# Side-chain replacements in a minibinder for a bacterial ParB/Sulfiredoxin domain-containing protein

Target, ParB/Sulfiredoxin domain-containing protein: MLMSNPELPRLYTPGVVVRRSRLGVVNPETPISVYKDAAGNHALADGNHRSYKAWVLGIAGPERVVIGTIQKDVSQDPDFRPISDLRVIED

Starting minibinder: QVTREEVRAALRLLESGPYREFFKDEDSDLSRAAREAFADVTNAAILYAADGKPVPVPETSRDIFLSLVEALDPEVAETFRRLFAQ

The two are predicted to dock like this:
């Protein structure tokens, strides 16, 4: 059963997509980069494919490297969507 | 015939350490065709696991993929055969 993972980083929108051609080859355990907001939520800076793949497979997400802070409230801003909302494009 | 969870379980095994090293290690002896077949099949399987939508996979990619995976884990190969048959 696929469940939302509240620890998975949210992503920047708009225009952030997942390329179909990358999903099979990315390693979902390779560390990803995130920004942290004041409340401790994560916003994805790099690692869209890895995060999406981990979510689909129902495995623990990759380790996260905090590369900076963000002044927005990631949990309340409609521009930050859960990983499950990523659009997969055919390429 | 094959369930999304069966496909997820098979994909999780392929992502496990020994299989991941075999298929994704840049130093592996896999041919370009084998790498492309692996990508073609696993891309389609991940999308099936995500929403149940079948994605076409070229017959040559299926054949190459199955020959590689059969040698490593016949049960995983059978799961993918069932996926391709539906």
């Amino acid at each position: 059963m696929l469940m939302s993972n509240p620890e998975l980083p949210r992503l920047y929108t708009p225009g952030v997509v997942v390329r179909r051609s990358r999903l099979g080859v990315v390693n979902p355990e390779t560390p990803i980069s995130v920004y942290k907001d004041a409340a401790g939520n994560h916003a994805l800076a790099d690692g869209n494919h890895r995060s999406y793949k981990a979510w689909v497979l129902g495995i623990a997400g990759p380790e996260r490297v905090v590369i900076g802070t963000i002044q927005k409230d990631v949990s309340q801003d409609p521009d930050f969507r859960p990983i499950s909302d990523l659009r997969v494009i055919e390429d | 015939q094959v369930t999304r969870e069966e496909v997820r379980a098979a994909l999780r095994l392929l992502e496990s350490g020994p299989y991941r090293e075999f298929f994704k290690d840049e130093d592996s002896d896999l041919s370009r065709a084998a790498r492309e077949a692996f990508a073609d099949v696993t891309n389609a399987a991940i999308l099936y696991a995500a929403d149940g939508k079948p994605v076409p996979v070229p017959e040559t990619s299926r054949d190459i993929f199955l020959s590689l995976v059969e040698a490593l884990d016949p049960e995983v190969a059978e799961t993918f055969r069932r996926l391709f048959a539906q």

Every structure and binding outcome here comes from prediction, and nothing was measured.

## I46→D

What happens when I46, in the binder's third helix, becomes aspartate?

The replacement is expected to hurt binding relative to the parent, the best design so far. I46 rests against target L23, K53 and V56, whereas the variant cannot be placed reliably. A charged group is probably hard to bury in this largely nonpolar patch, even near a lysine.

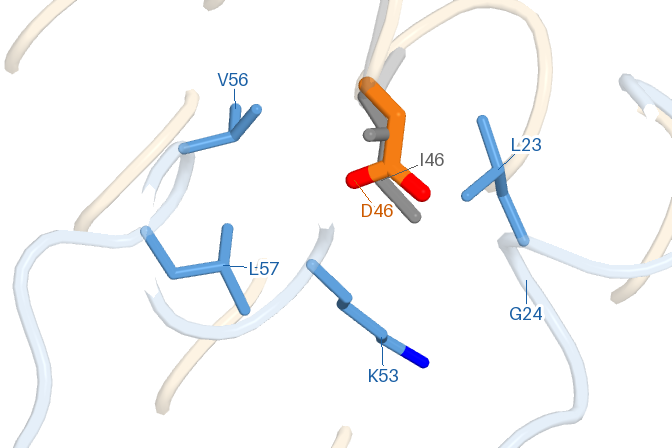
I46→D overlaid on the parent's pose, with the old side chain gray, the new one orange and target residues, including L23, K53 and V56, blue. Throughout, dashed lines are the polar contacts of just the one model drawn; the text counts only contacts that most of the models share.

## R12→D

How does aspartate fare in place of R12, in the first helix?

It is predicted to diminish binding sharply. R12 hydrogen-bonds to the backbone of target L57 and lies against L57 and I59. The variant has no dependable pose, plausibly because aspartate lacks both arginine's reach and its hydrogen-bond donors.

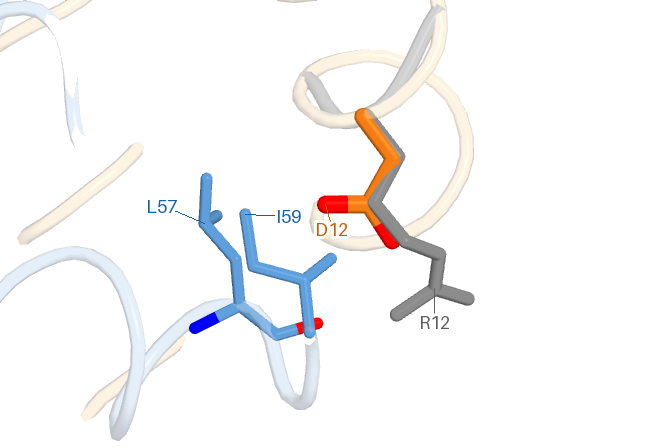
R12→D overlaid on the parent's pose, beside target L57 and I59.

## N43→F

What does phenylalanine do at N43, in the third helix?

This variant is expected to hurt binding. N43 touches target R20 and S21 and hydrogen-bonds to the backbone of target G24. With phenylalanine the binder's placement becomes uncertain; the ring cannot make that bond and may be too bulky.

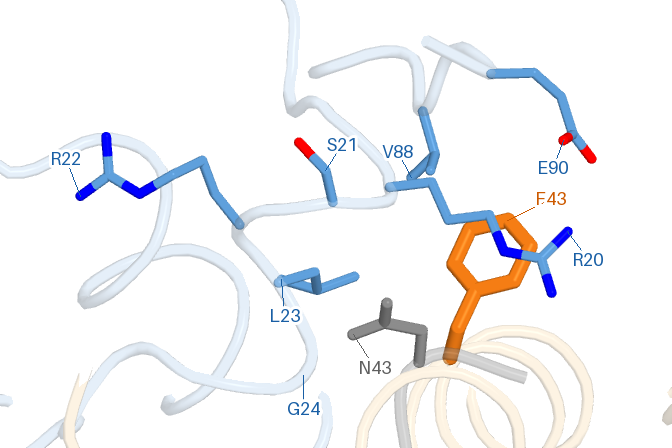
N43→F near target R20, S21 and G24.

## N43→S

And serine at the same position?

N43→S is predicted to boost binding greatly, and the variant becomes the parent. Serine gives up the contacts with target S21 and G24, but hydrogen-bonds to target R20 while staying against it. Taken with the phenylalanine result, this suggests a tight spot suited to a small polar group.

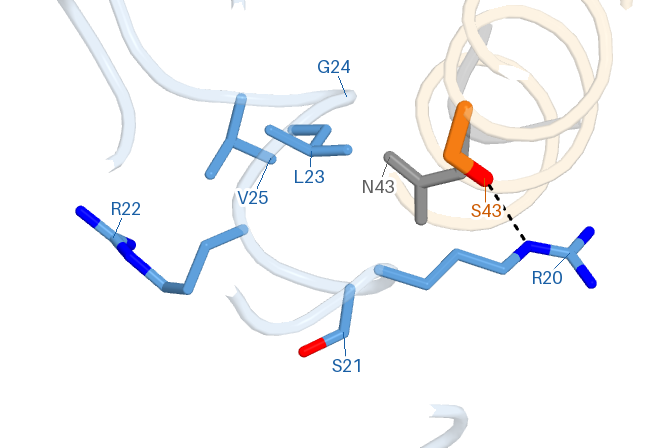
N43→S near target R20, S21 and G24.

## R8→W

What follows from putting tryptophan at R8, in the first helix?

The replacement is expected to hurt badly. Like arginine, tryptophan hydrogen-bonds to the backbone of target V56 and touches L57, and it also reaches target M3. Other contacts shift: binder R12 leaves target I59 and bonds to the G58 backbone, while binder E15 trades target P28 for L57. The rigid ring may be unsettling how the helix sits.

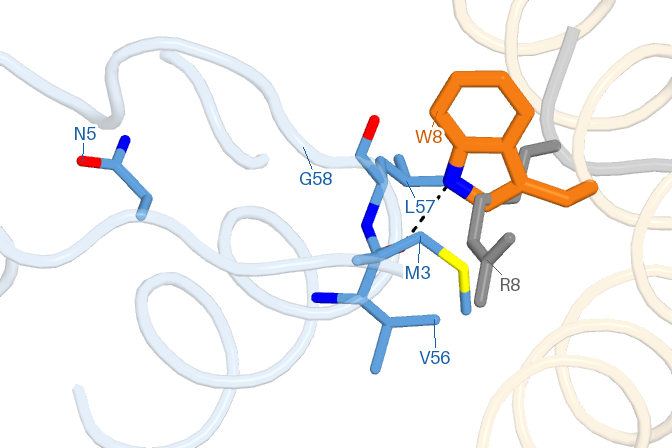
R8→W beside target M3, V56 and L57.

## R12→K

How does lysine compare with arginine at binder position 12?

R12→K is predicted to diminish binding. Lysine still touches target I59, but loses both the packing against L57 and the hydrogen bond to its backbone. Positive charge alone seems insufficient, which points to arginine's longer reach and broad hydrogen-bonding tip.

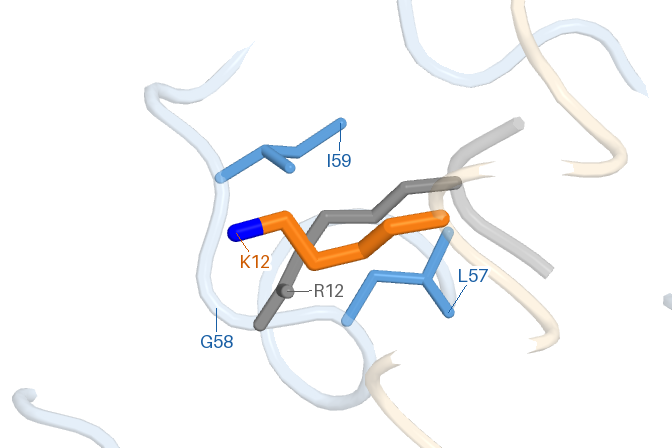
R12→K beside target L57 and I59.

## R8→E

What comes of reversing the charge at binder R8?

Glutamate is expected to hurt severely. The parent's contacts with target V56 and L57 give way to an uncertain pose. A carboxylate cannot donate a hydrogen bond to a backbone carbonyl and may be repelled by one.

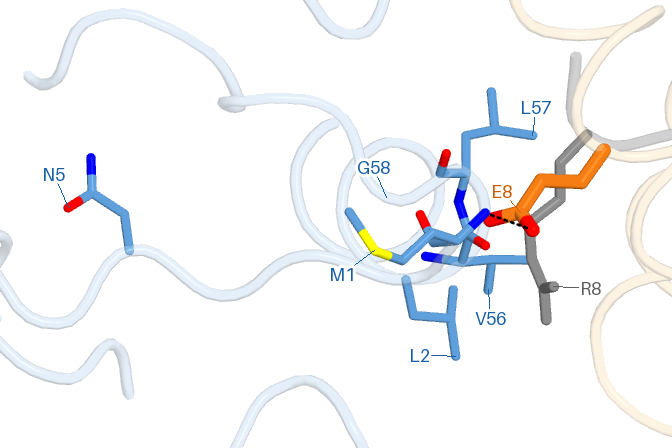
R8→E near target V56 and L57.

## A50→P

How does proline fare at A50, in the third helix?

It is predicted to diminish binding. Proline keeps alanine's contact with target V56 and adds W55, but binder R8 comes away from target L57. Proline lacks the backbone NH that helices rely on, so local distortion may outweigh the added contact.

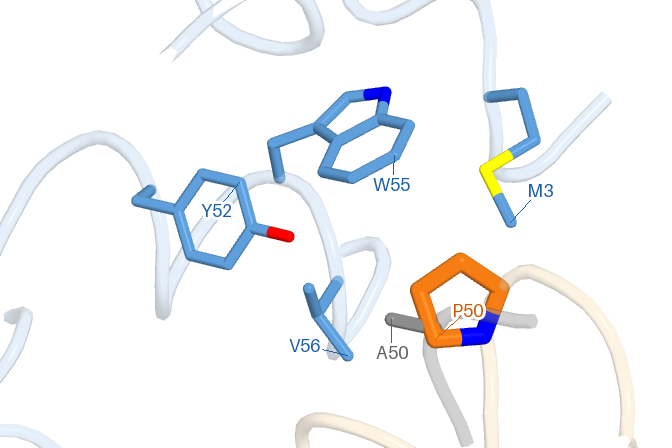
A50→P beside target W55 and V56.

## R8→L

What about leucine at binder position 8?

R8→L is expected to hurt. Leucine preserves the packing against target L57 but cannot bond to the V56 backbone, and binder E15 loses target P28. That missing bond cannot be the whole story, since tryptophan keeps it and fares worse. Arginine's mix of flexibility, charge and hydrogen bonding seems to suit this site.

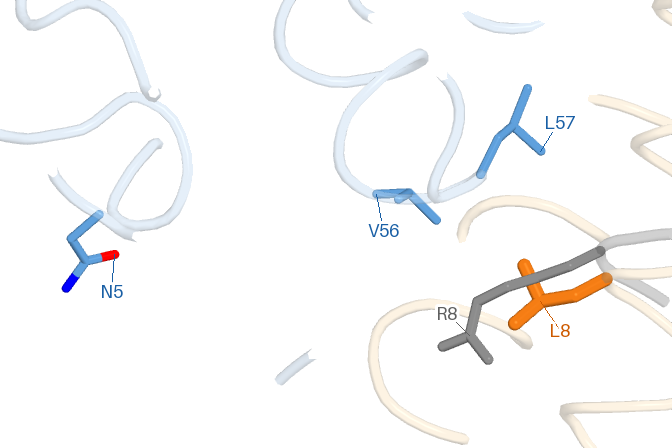
R8→L beside target V56 and L57.

## K24→L

What happens if K24, in the binder's second helix, becomes leucine?

The replacement is predicted to boost binding and is carried forward with S43. In the current parent K24 has no consistent target contact, and leucine only grazes target V25. A nonpolar neighbor may suit that valine, and the change removes a charge that lay near target K53 in the starting design. So light a contact leaves the explanation tentative.

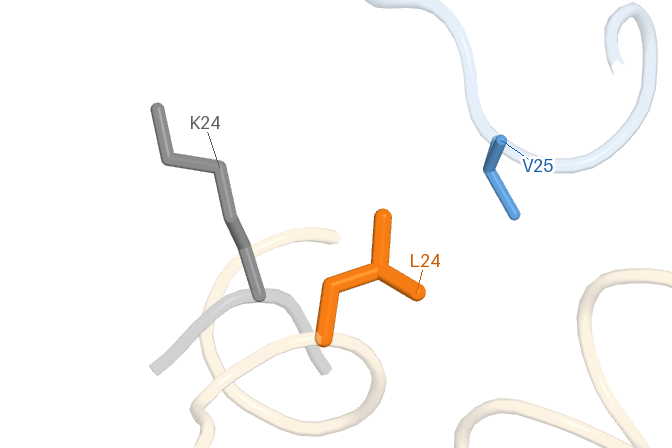
K24→L beside target V25.

## A39→E

What does glutamate do at A39, in the third helix?

It is expected to hurt a great deal. Alanine sits against target G24, whereas glutamate lies against V25, and the backbone of binder P56 loses its hydrogen bond to target R20. A longer, charged side chain probably fits poorly against this small, nonpolar surface.

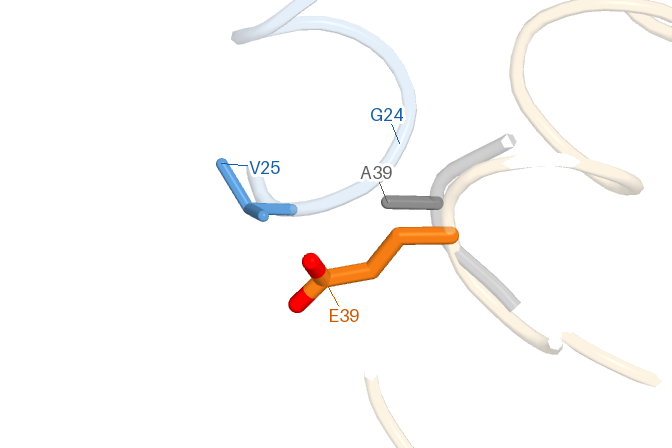
A39→E beside target G24 and V25.

## V41→F

How does the binder respond to phenylalanine at V41, also in the third helix?

The variant is predicted to diminish binding. Neither residue touches the target consistently, so the contacts offer no explanation. The larger ring might disturb the binder's own packing.

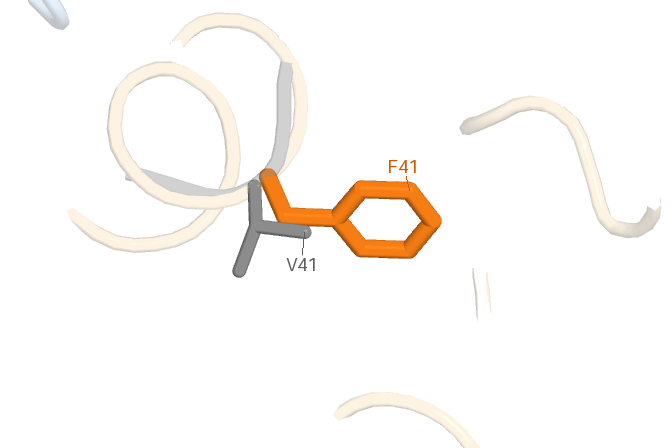
V41→F, with no target residue near enough to be drawn.

## F38→Y

What is the effect of adding a hydroxyl to F38, in the third helix?

F38→Y is expected to help, and it joins S43 and L24 in the parent. Both rings merely brush target G24, so the contacts do not account for the gain. The hydroxyl may suit a partly exposed position.

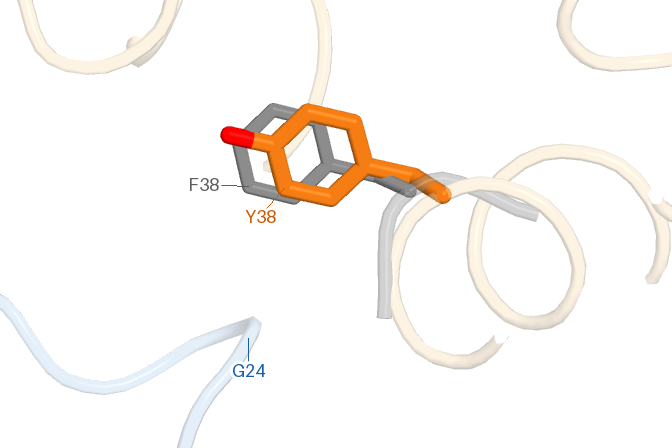
F38→Y near target G24.

## R20→S

What happens when the binder's own R20, in the second helix, becomes serine?

The replacement is predicted to diminish binding. Although close to the positive target K53, this arginine hydrogen-bonds to the backbone of target V25 and V26 and rests on N27. Serine makes no lasting contact, and binder L24 shifts from target V25 to N27. Serine is probably too short to hold this stretch of backbone.

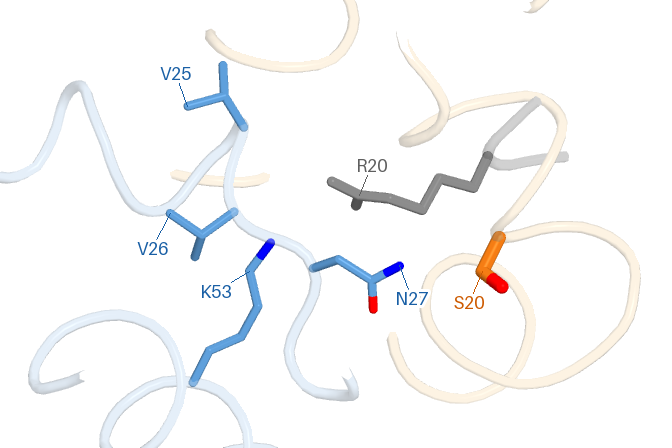
Binder R20→S near target V25, V26, N27 and K53.

## A39→E with Y38

How does glutamate at binder position 39 fare now that its neighbor is tyrosine?

Again it is expected to hurt badly. Here alanine lightly touches target G24 and V25, while glutamate presses on V25, and binder R8 gains contact with target L57. Seeing the penalty in both parents suggests that glutamate itself suits the site poorly.

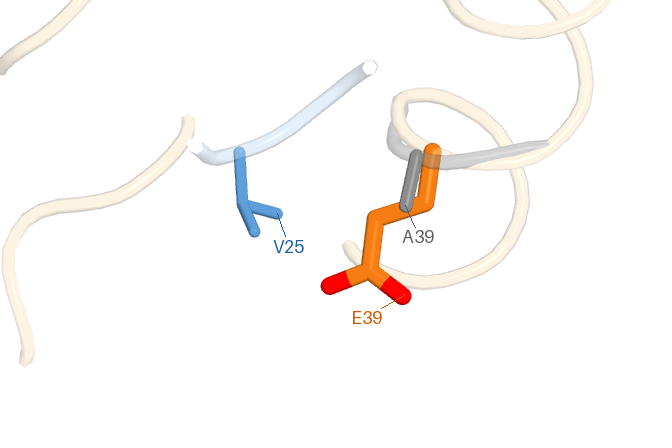
A39→E beside target V25.

## L11→F

What does phenylalanine do in place of L11, in the first helix?

L11→F is predicted to diminish binding steeply. Both residues lie against target L57, but in the variant binder R20 abandons the backbone of target V25 and V26 for a salt bridge with target E29. The ring's bulk may shift the interface, and the new charge pair apparently does not compensate.

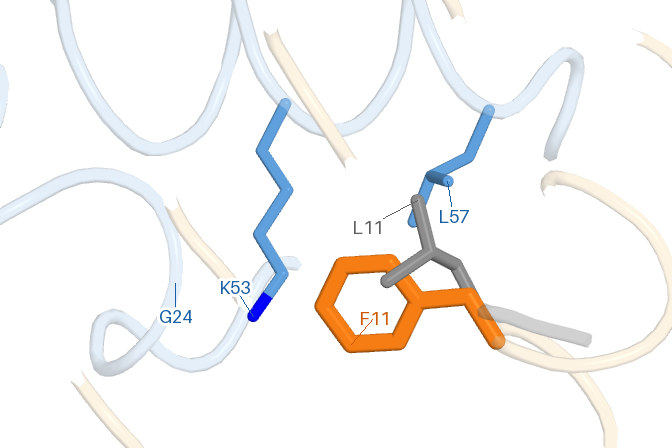
L11→F near target G24, K53 and L57.

## R20→F

And phenylalanine in place of binder R20?

This replacement is expected to hurt severely. The ring keeps the contact with target N27 but cannot bond to the V25 and V26 backbone, and binder E15 loses target P28. Serine also forfeits those bonds, so they likely matter, and a bulky nonpolar group here may add a further cost.

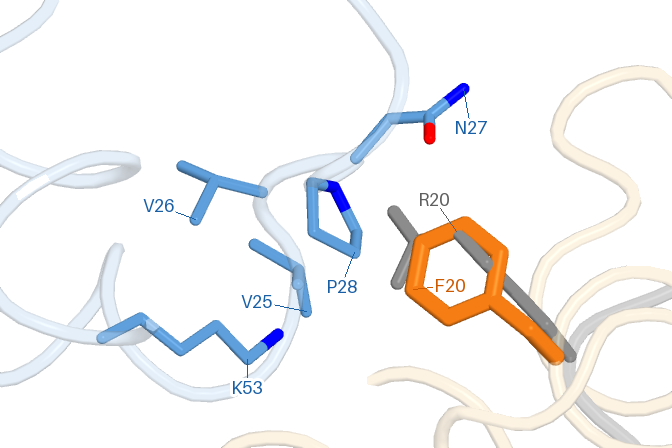
Binder R20→F near target V25, V26, N27 and P28.

## A39→Q

How does glutamine compare with alanine at binder position 39?

A39→Q is predicted to diminish binding. Glutamine rests on target V25 and hydrogen-bonds to the S21 backbone, but the backbone of binder D40 loses its bond to target R20. The penalty is smaller than with glutamate, suggesting that extra length is costly and negative charge adds to the cost.

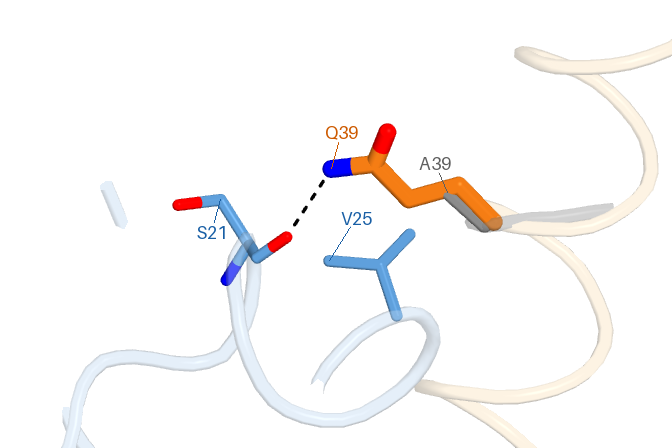
A39→Q beside target S21 and V25.

## The resulting design

The best design overall carries K24→L + F38→Y + N43→S. It has a confidently modelled interface and is predicted to bind far better than the starting design.

Its sequence is: QVTREEVRAALRLLESGPYREFFLDEDSDLSRAAREAYADVTSAAILYAADGKPVPVPETSRDIFLSLVEALDPEVAETFRRLFAQ

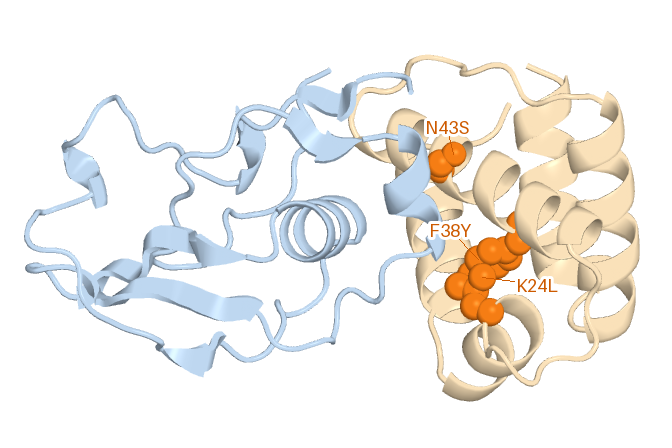
The whole final complex, with the target pale blue, the binder pale orange and the side chains changed from the start as orange spheres.

## What does this target want from a binder?

The predictions favor arginines that reach the target's backbone: binder R8 to V56, R12 to L57, and R20 to V25 and V26. Every replacement tried at these positions is expected to hurt, even lysine at 12.

They also favor modestly sized nonpolar side chains, with binder L11 on target L57, I46 on L23, K53 and V56, and A50 on V56. Binder L24 is preferred to lysine beside target V25, and Y38 to phenylalanine, for less clear reasons. Binder E15 pairs with target K53, and binder L47 packs against target R20 and V88, though neither was varied.

Around target R20 through V25, small residues do best in the models. Serine at binder position 43 bonds to target R20, and alanine at 39 seems to leave room for the backbone of binder D40 and P56 to do likewise.

The predictions argue against acidic residues at binder positions 8, 12, 39 and 46, aromatic rings at 8, 11, 20, 41 and 43, and proline at 50. A new contact is not expected to help when it comes at the expense of better ones nearby.